# Designing an antibody Fv against ribosomal protein uL22

The target was uL22, a protein of the large ribosomal subunit of *Syntrophus aciditrophicus*.

Target sequence: MEAKATAKYIRISPQKARLVVDLIRGKKVDDAREILNYSRKRSGQIVGKVLKSAFANAVQNPNIDEKILFVKEIFVDQGPSMKRWRARAQGRAASIKKRMSHITVILDEK

Starting Fv: VH: EVQLVESGGGLVQPGGSLRLSCAASEITISNYLMRWVRQAPGKGLEWVSDISLRGHTYYADSVKGRFSISRDNSKNTMYLQMSDLRAEDTAVYYCAREPRRRGEGKAVWGQGTTVTVSS VL: DIQMTQSPASLSASVGDRVTISCQASQDVIWRLNWYQHKPGRAPKLLIFDSNNLQTGVPSRFSGSGSGTHFTLTISSLQPEDIATYYCLQAFGYTSTFGGGTKVEIK

Structure prediction before any mutation:
Amino acid sequence: MEAKATAKYIRISPQKARLVVDLIRGKKVDDAREILNYSRKRSGQIVGKVLKSAFANAVQNPNIDEKILFVKEIFVDQGPSMKRWRARAQGRAASIKKRMSHITVILDEK
Amino acid sequence: EVQLVESGGGLVQPGGSLRLSCAASEITISNYLMRWVRQAPGKGLEWVSDISLRGHTYYADSVKGRFSISRDNSKNTMYLQMSDLRAEDTAVYYCAREPRRRGEGKAVWGQGTTVTVSS
Amino acid sequence: DIQMTQSPASLSASVGDRVTISCQASQDVIWRLNWYQHKPGRAPKLLIFDSNNLQTGVPSRFSGSGSGTHFTLTISSLQPEDIATYYCLQAFGYTSTFGGGTKVEIK
């Protein structure tokens, strides 16, 4: 009995997102929520929202025991990049890439 | 009509034991999370214990290690085994089944059974 | 354990008044927050489950809102039969926790 949520096109680099995602892989939902609350980083808030969405999907199934849900799988895929322009000392703008992420959380009963 | 009826309350000395029962009719209790809630005289409501549909049990810190929740599916009855009873366990004890989502019907509470722990 | 701070502890209002009761959780409980009405000598009555779902048979003057750590119960037009003590309950973590209650009286 798996429950899943994916947030796509999140303006956070995959590297930054993976640092937080790795902290909660395999944790029970209650423990994962506490870890994310303590994080105080924007990435923790973003992953927390995806976790909440997966939990909401899980509790729609009357056969799931929500108190034993754990993060069975969680991963970050690279999304498209966005270009930004930044001024340079030579009086010219230079492009920089801003990377995006897709974050997936899969919950199951442990 | 769905009903929950508690029984087994009474007067008991400190350190004693009691077993409360919650008999259900017109509902199969193994399909739901079932709950015990108590209210001491002059105090607010206090959650005591849950038993999940998978049979996992959860307890308030104040009763952990002393109380044990269980169910007998053949009798459609939930139990709360209370041991090492203390004065602060004096309360009216309610059993309940509550909806977790739309469409699970109306919440059902028993009438309560009174436990008095006194020397 | 998740602590629930309920306010006010008591209030008095006139019939027809709008009444708002709040609960603050020490940790994010998402939307797993229920509201109960309790009258002496009676079993508690579920009013609202999961923050904003009105239980069957509860008058529409009752409503709930909030998520995360801050939640409110609103009675849009207080009636004499609404004299009771109101409780919130968080139902997210391994344990559940009631707020301290709010006693509502008519002036």
């Amino acid at each position: 009995m798996e429950a899943k949520a994916t947030a796509k096109y999140i303006r956070i680099s995959p590297q930054k997102a993976r640092l937080v995602v790795d902290l909660i892989r395999g944790k029970k939902v209650d423990d994962a929520r506490e870890i994310l609350n303590y994080s105080r980083k924007r990435s923790g808030q973003i992953v927390g929202k995806v976790l909440k969405s997966a939990f909401a999907n899980a509790v729609q199934n009357p056969n799931i025991d929500e108190k034993i849900l754990f993060v069975k799988e969680i991963f970050v895929d690279q999304g498209p990049s966005m270009k930004r322009w930044r001024a340079r000392a030579q009086g010219r703008a230079a492009s920089i890439k801003k990377r995006m992420s897709h974050i997936t959380v899969i919950l199951d009963e442990k | 009509e769905v009903q929950l009826v508690e029984s087994g309350g009474g007067l008991v000395q400190p350190g004693g034991s009691l077993r409360l029962s919650c008999a259900a009719s017109e509902i199969t209790i193994s399909n739901y999370l079932m709950r015990w809630v108590r209210q001491a005289p002059g105090k607010g409501l206090e959650w005591v214990s849950d038993i999940s549909l998978r049979g996992h049990t959860y307890y308030a810190d104040s009763v952990k290690g002393r109380f044990s929740i269980s169910r007998d599916n053949s009798k459609n009855t939930m139990y709360l085994q209370m041991s090492d009873l203390r004065a602060e366990d004096t309360a009216v004890y309610y059993c309940a089944r509550e909806p977790r989502r739309r469409g699970e019907g109306k919440a059902v509470w028993g009438q309560g059974t009174t436990v008095t722990v006194s020397s | 354990d998740i602590q629930m701070t309920q306010s006010p502890a008591s209030l008095s209002a006139s019939v027809g008044d709008r009444v708002t009761i709040s609960c603050q959780a020490s940790q994010d409980v998402i939307w797993r927050l229920n509201w109960y009405q309790h009258k002496p000598g009676r079993a508690p009555k579920l009013l609202i489950f999961d923050s904003n779902n009105l239980q069957t048979g509860v008058p529409s003057r009752f409503s709930g809102s909030g998520s995360g750590t801050h939640f409110t119960l609103t009675i849009s037009s207080l009636q004499p039969e609404d004299i009771a003590t109101y409780y919130c309950l968080q139902a997210f973590g391994y344990t559940s926790t009631f707020g301290g209650g709010t006693k509502v009286e008519i002036k």

The site spanned a helical face, including Val29, Arg33, Lys52 and Phe55, and the neighbouring loop from Pro62 to Ile68. Binder residues are marked VH or VL and numbered sequentially along each chain; unmarked residues belong to the target.

All structures and binding outcomes here were computed, and none was measured. Each step edited the best design so far, called the parent.

## Step 1

VL p.Ile30Phe changed a CDR-L1 residue that lay against Lys52 and Phe55. Predicted affinity was much higher, and the variant became the parent. The ring kept both contacts and reached Arg33 and Leu51, probably covering more of the helical face.

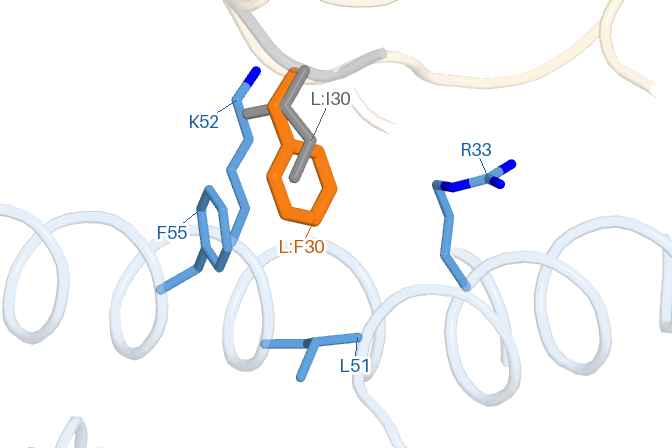
VL p.Ile30Phe beside Arg33, Leu51, Lys52 and Phe55, with the old side chain gray, the new one orange and target residues blue. The close-ups each come from a single predicted structure, whose polar contacts are dashed; the text follows the consensus of the predictions, so the two can differ.

## Step 2

VH p.Asp50Ser, VH p.Arg54Lys and VL p.Phe92Leu came together. The aspartate grazed Lys67, the arginine bonded to Glu109 and the Asn63 backbone, and the phenylalanine contacted Val29, Asp30, Arg33 and Phe55. The variant scored far below the parent. No reliable pose emerged, leaving the cause unresolved.

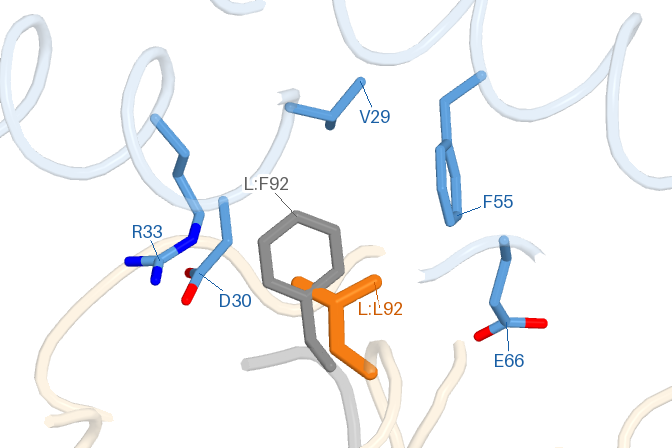
VL p.Phe92Leu, overlaid on the parent's pose, near Val29, Asp30, Arg33 and Phe55.

## Step 3

VL p.Phe30Asp replaced the ring on the helical face, and VL p.Arg32Asn replaced a residue that touched Phe55 and paired with Glu66. This design was expected to be a much weaker binder. Its placement was uncertain, but losing both nonpolar cover and a salt bridge was a plausible cause.

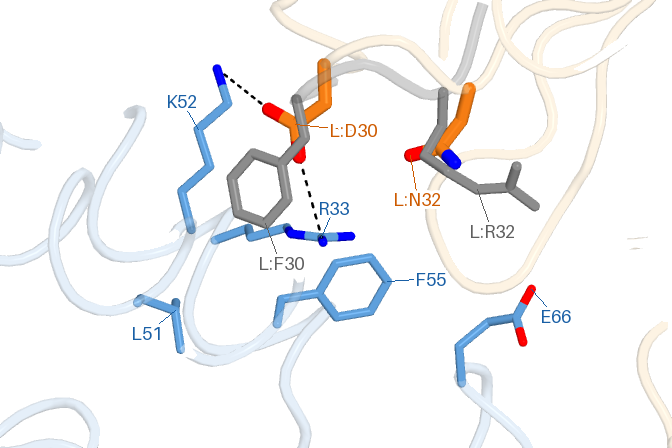
VL p.Phe30Asp and p.Arg32Asn near Leu51, Lys52, Phe55 and Glu66.

## Step 4

VH p.Asp50Gly and VL p.Gly93Lys altered two neighbours of Lys67: the aspartate brushed it, and the glycine made a backbone hydrogen bond to it. The pair came out far behind in the prediction, with no dependable pose. Removing an acid and adding a base may have repelled Lys67.

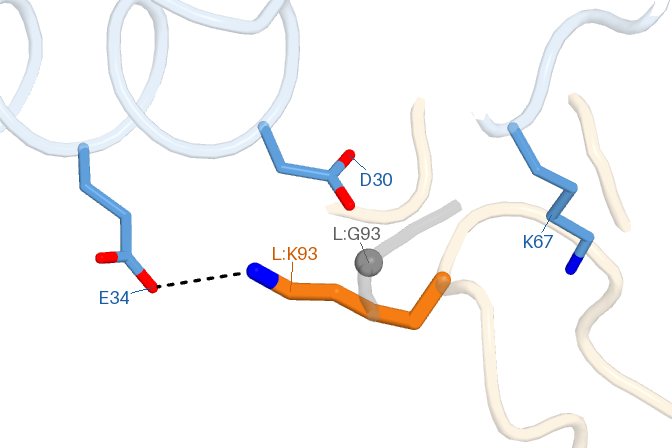
VL p.Gly93Lys near Asp30, Glu34 and Lys67.

## Step 5

VL p.Phe30Ile restored the starting residue on the helical face. It came with VH p.Glu104Asp and VH p.Lys106Arg in CDR-H3, where the glutamate skimmed Pro62 and the lysine had no lasting contact. Predicted affinity was lower. Neither new VH residue engaged the target, while the isoleucine missed Arg33 and Leu51, the likely cost given step 1.

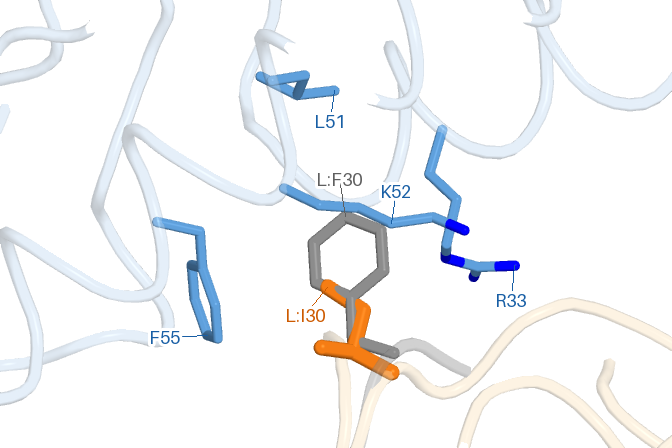
VL p.Phe30Ile beside Arg33, Leu51, Lys52 and Phe55.

## Step 6

VL p.Phe30Trp enlarged the ring against Arg33, Leu51, Lys52 and Phe55, while VH p.Gly105Ala changed a residue with no consistent target contact. The variant scored above the parent and replaced it. Tryptophan additionally reached Val29 and the alanine stayed off the target, though neither edit was tested alone here.

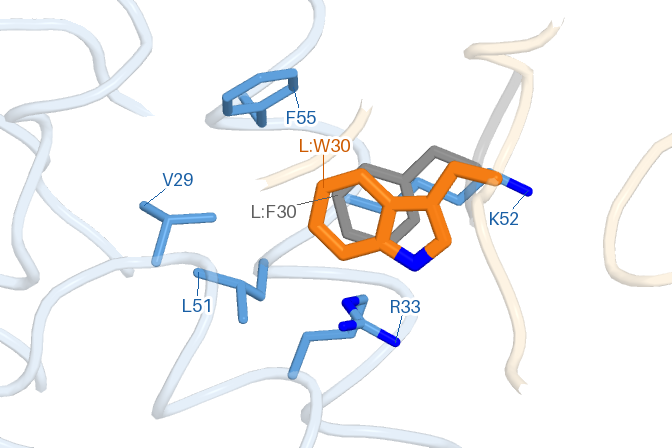
VL p.Phe30Trp beside Val29, Arg33, Leu51, Lys52 and Phe55.

## Step 7

VH p.Asp50Gln and VL p.Asp28Lys replaced two acids. The first now formed a salt bridge with Lys67, and the second hydrogen-bonded through its backbone to Arg33. Together they were predicted to destabilize the complex greatly. No trustworthy pose was found, but added positive charge probably suited these basic surroundings poorly.

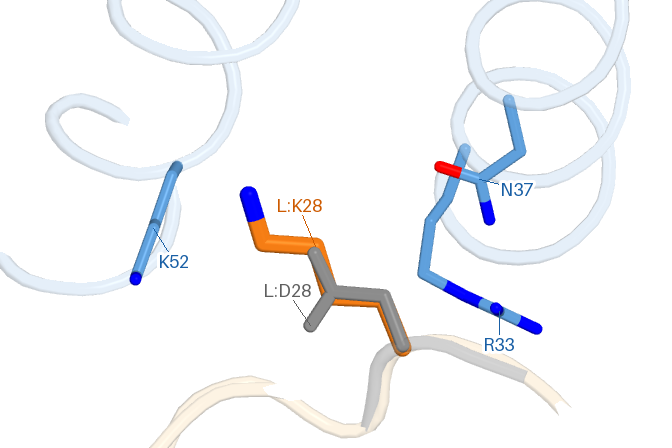
VL p.Asp28Lys, overlaid on the parent's pose, near Arg33, Asn37 and Lys52.

## Step 8

VL p.Trp31Phe shrank a ring lying on Lys52, Phe55 and Ala56, and VL p.Arg32Lys changed the partner of Glu66. The design came out ahead in the prediction and was carried forward. The phenylalanine added Val59, while the lysine kept the salt bridge and touched Phe55. Framework residue VL Ser67 also bonded to Lys52, suggesting that the smaller pair fitted more closely.

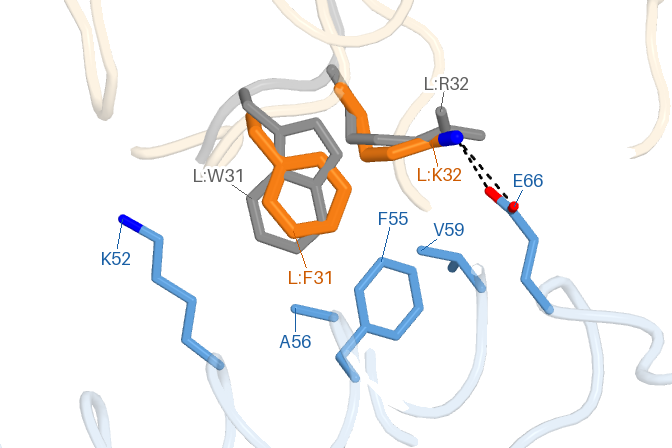
VL p.Trp31Phe and p.Arg32Lys near Lys52, Phe55, Ala56, Val59 and Glu66.

## Step 9

VL p.Trp30Phe alone trimmed the ring spanning Val29, Arg33, Leu51, Lys52 and Phe55. Predicted affinity was essentially unchanged, and the parent stayed. Phenylalanine lost only Val29 from that set, while VL Asp28 paired with Lys52. Either ring apparently sufficed here, which cautioned against crediting step 6 to tryptophan alone.

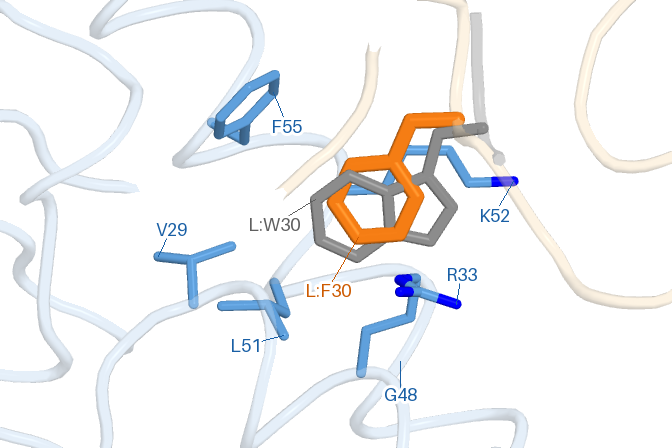
VL p.Trp30Phe beside Val29, Arg33, Leu51, Lys52 and Phe55.

## Step 10

VH p.Asp50Asn, p.Ser52Gly and p.Leu53Ile reworked CDR-H2. The aspartate lay marginally against Lys67, the serine and the leucine backbone hydrogen-bonded to Asp65, and the serine also touched Lys67. The variant scored below the parent. All three replacements made only glancing contacts, so losing the bonds to Asp65 probably contributed.

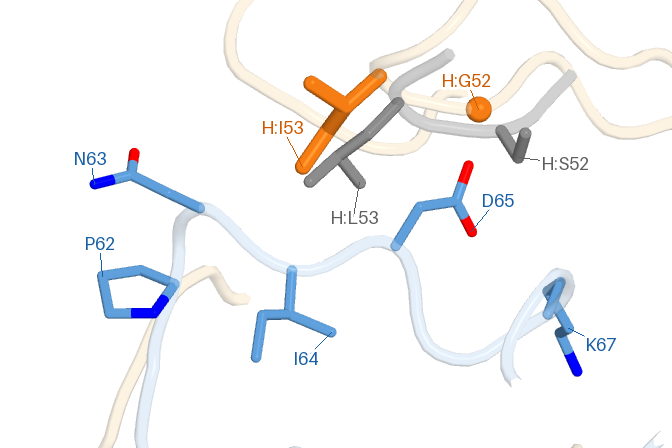
VH p.Leu53Ile and p.Ser52Gly near Pro62, Ile64, Asp65 and Lys67.

## Step 11

VH p.Tyr58Phe, VH p.Arg102Asn and VL p.Gly93Met changed, respectively, a ring against Lys67, a residue grazing Gln60 and the glycine whose backbone bonded to Lys67. The result was expected to be a stronger binder and became the parent. The phenylalanine retained Lys67, and the asparagine merely brushed Pro62. Methionine kept the backbone bond and nestled against Val29, Phe55 and Lys67, plausibly filling empty space, although its share was not isolated.

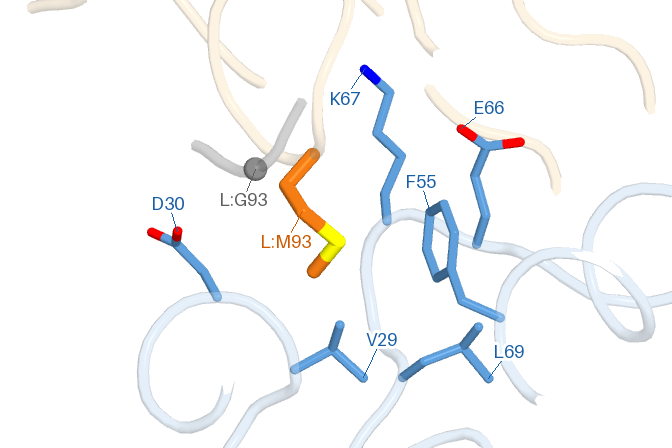
VL p.Gly93Met near Val29, Phe55, Glu66 and Lys67.

## Step 12

VH p.Arg54Asp reversed the charge of a residue bonded to Asn63, Asp65 and Glu109. It came with VH p.His56Met, against Ile68, and VL p.Trp30Tyr, on the helical face. Predicted affinity was far lower. Methionine kept Ile68, but the aspartate sat near Asp65 and Glu109, probably trading attraction for repulsion. Tyrosine also lost Val29 and Leu51.

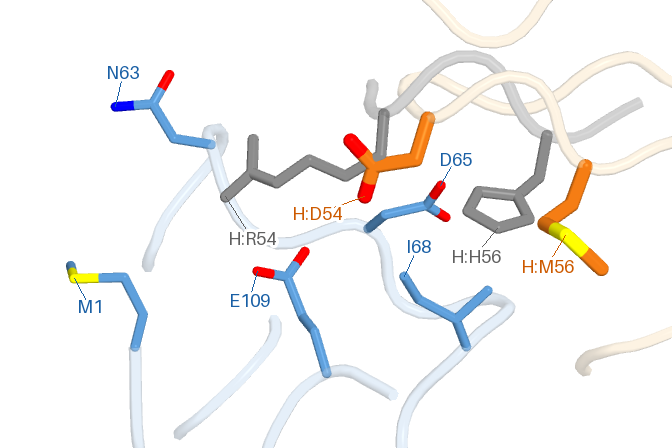
VH p.Arg54Asp and p.His56Met near Asn63, Asp65, Ile68 and Glu109.

## Step 13

VH p.Leu53Asp altered a residue resting on Asp65, and VL p.Phe92Tyr added a hydroxyl to the ring against Asp30, Arg33 and Phe55. These edits were predicted to destabilize the complex severely. Tyrosine gained hydrogen bonds to Asp30 and Arg33, but the new acid faced Asp65, and VH Arg54 lost its hold on that residue. Repulsion was the likelier explanation.

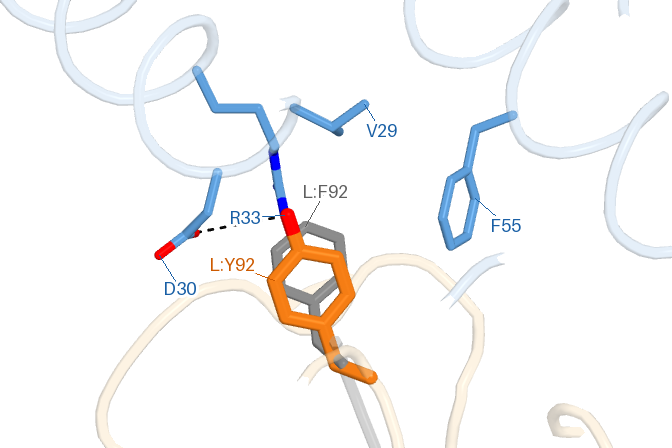
VL p.Phe92Tyr beside Val29, Asp30, Arg33 and Phe55.

## Step 14

VH p.Arg54Lys changed the partner of Glu109, VH p.Arg100Glu a residue contacting Pro62 and Asn63, and VL p.Phe92Arg the ring against Asp30, Arg33 and Phe55. The variant came out behind in the prediction. Lysine preserved most contacts, including the salt bridge, whereas the glutamate disengaged. The new arginine paired with Asp30 but lost Phe55 and approached the like-charged Arg33, so the latter two edits seemed more costly.

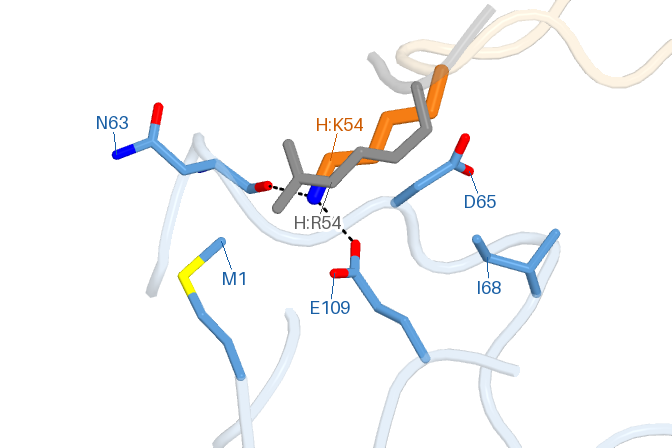
VH p.Arg54Lys near Asn63, Asp65, Ile68 and Glu109.

## Step 15

VL p.Trp30Ile and VL p.Met93Gly restored starting residues at two positions that both touched Val29 and Phe55. The design scored below the parent. Isoleucine reached only Lys52 and Phe55, and glycine retained just its backbone bond to Lys67, consistent with a loss of nonpolar packing.

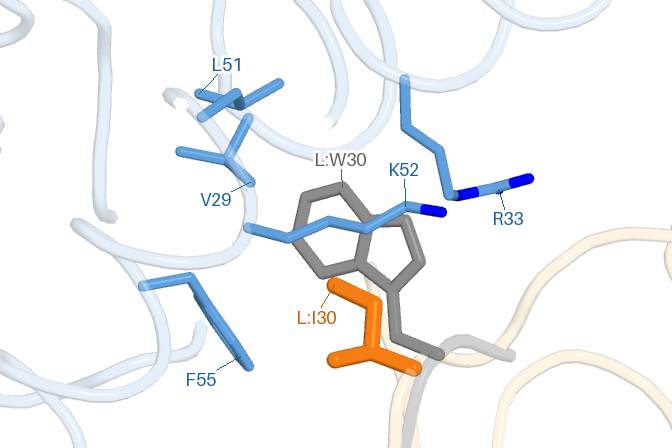
VL p.Trp30Ile beside Val29, Arg33, Leu51, Lys52 and Phe55.

## The best design

The design from step 11 was best overall, with a confidently modelled interface and much higher predicted affinity than the start. It carried VH p.Tyr58Phe, p.Arg102Asn and p.Gly105Ala, and VL p.Ile30Trp, p.Trp31Phe, p.Arg32Lys and p.Gly93Met.

Final Fv: VH: EVQLVESGGGLVQPGGSLRLSCAASEITISNYLMRWVRQAPGKGLEWVSDISLRGHTFYADSVKGRFSISRDNSKNTMYLQMSDLRAEDTAVYYCAREPRRNGEAKAVWGQGTTVTVSS VL: DIQMTQSPASLSASVGDRVTISCQASQDVWFKLNWYQHKPGRAPKLLIFDSNNLQTGVPSRFSGSGSGTHFTLTISSLQPEDIATYYCLQAFMYTSTFGGGTKVEIK

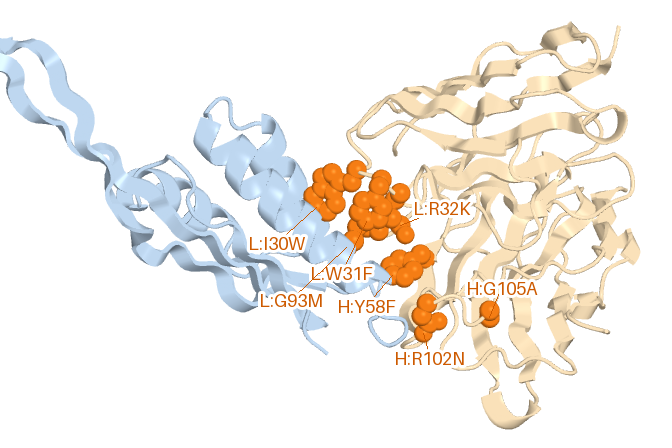
The final complex, with the target pale blue, the binder pale orange and side chains differing from the start as orange spheres.

## What the target wanted

On the helical face, the predictions favored nonpolar cover around Phe55. The clearest preference was for phenylalanine or tryptophan over isoleucine at VL position 30. VL Phe31, VL Phe92 and VL Met93 completed that cover, with VL Lys32 pairing with Glu66.

Around the loop, they favored complementary charge and hydrogen bonding: VH Asp50 near Lys67, VH Ser52 and VH Leu53 at Asp65, a basic VH residue 54 near Glu109, and VH Arg100 at Pro62 and Asn63. These preferences were less certain because they rested on combined edits.

The changes to avoid, by the same predictions, were acids at VH positions 53, 54 and 100, lysine at VL positions 28 and 93, charged replacements for the rings at VL positions 30 and 92, and removal of VH Asp50.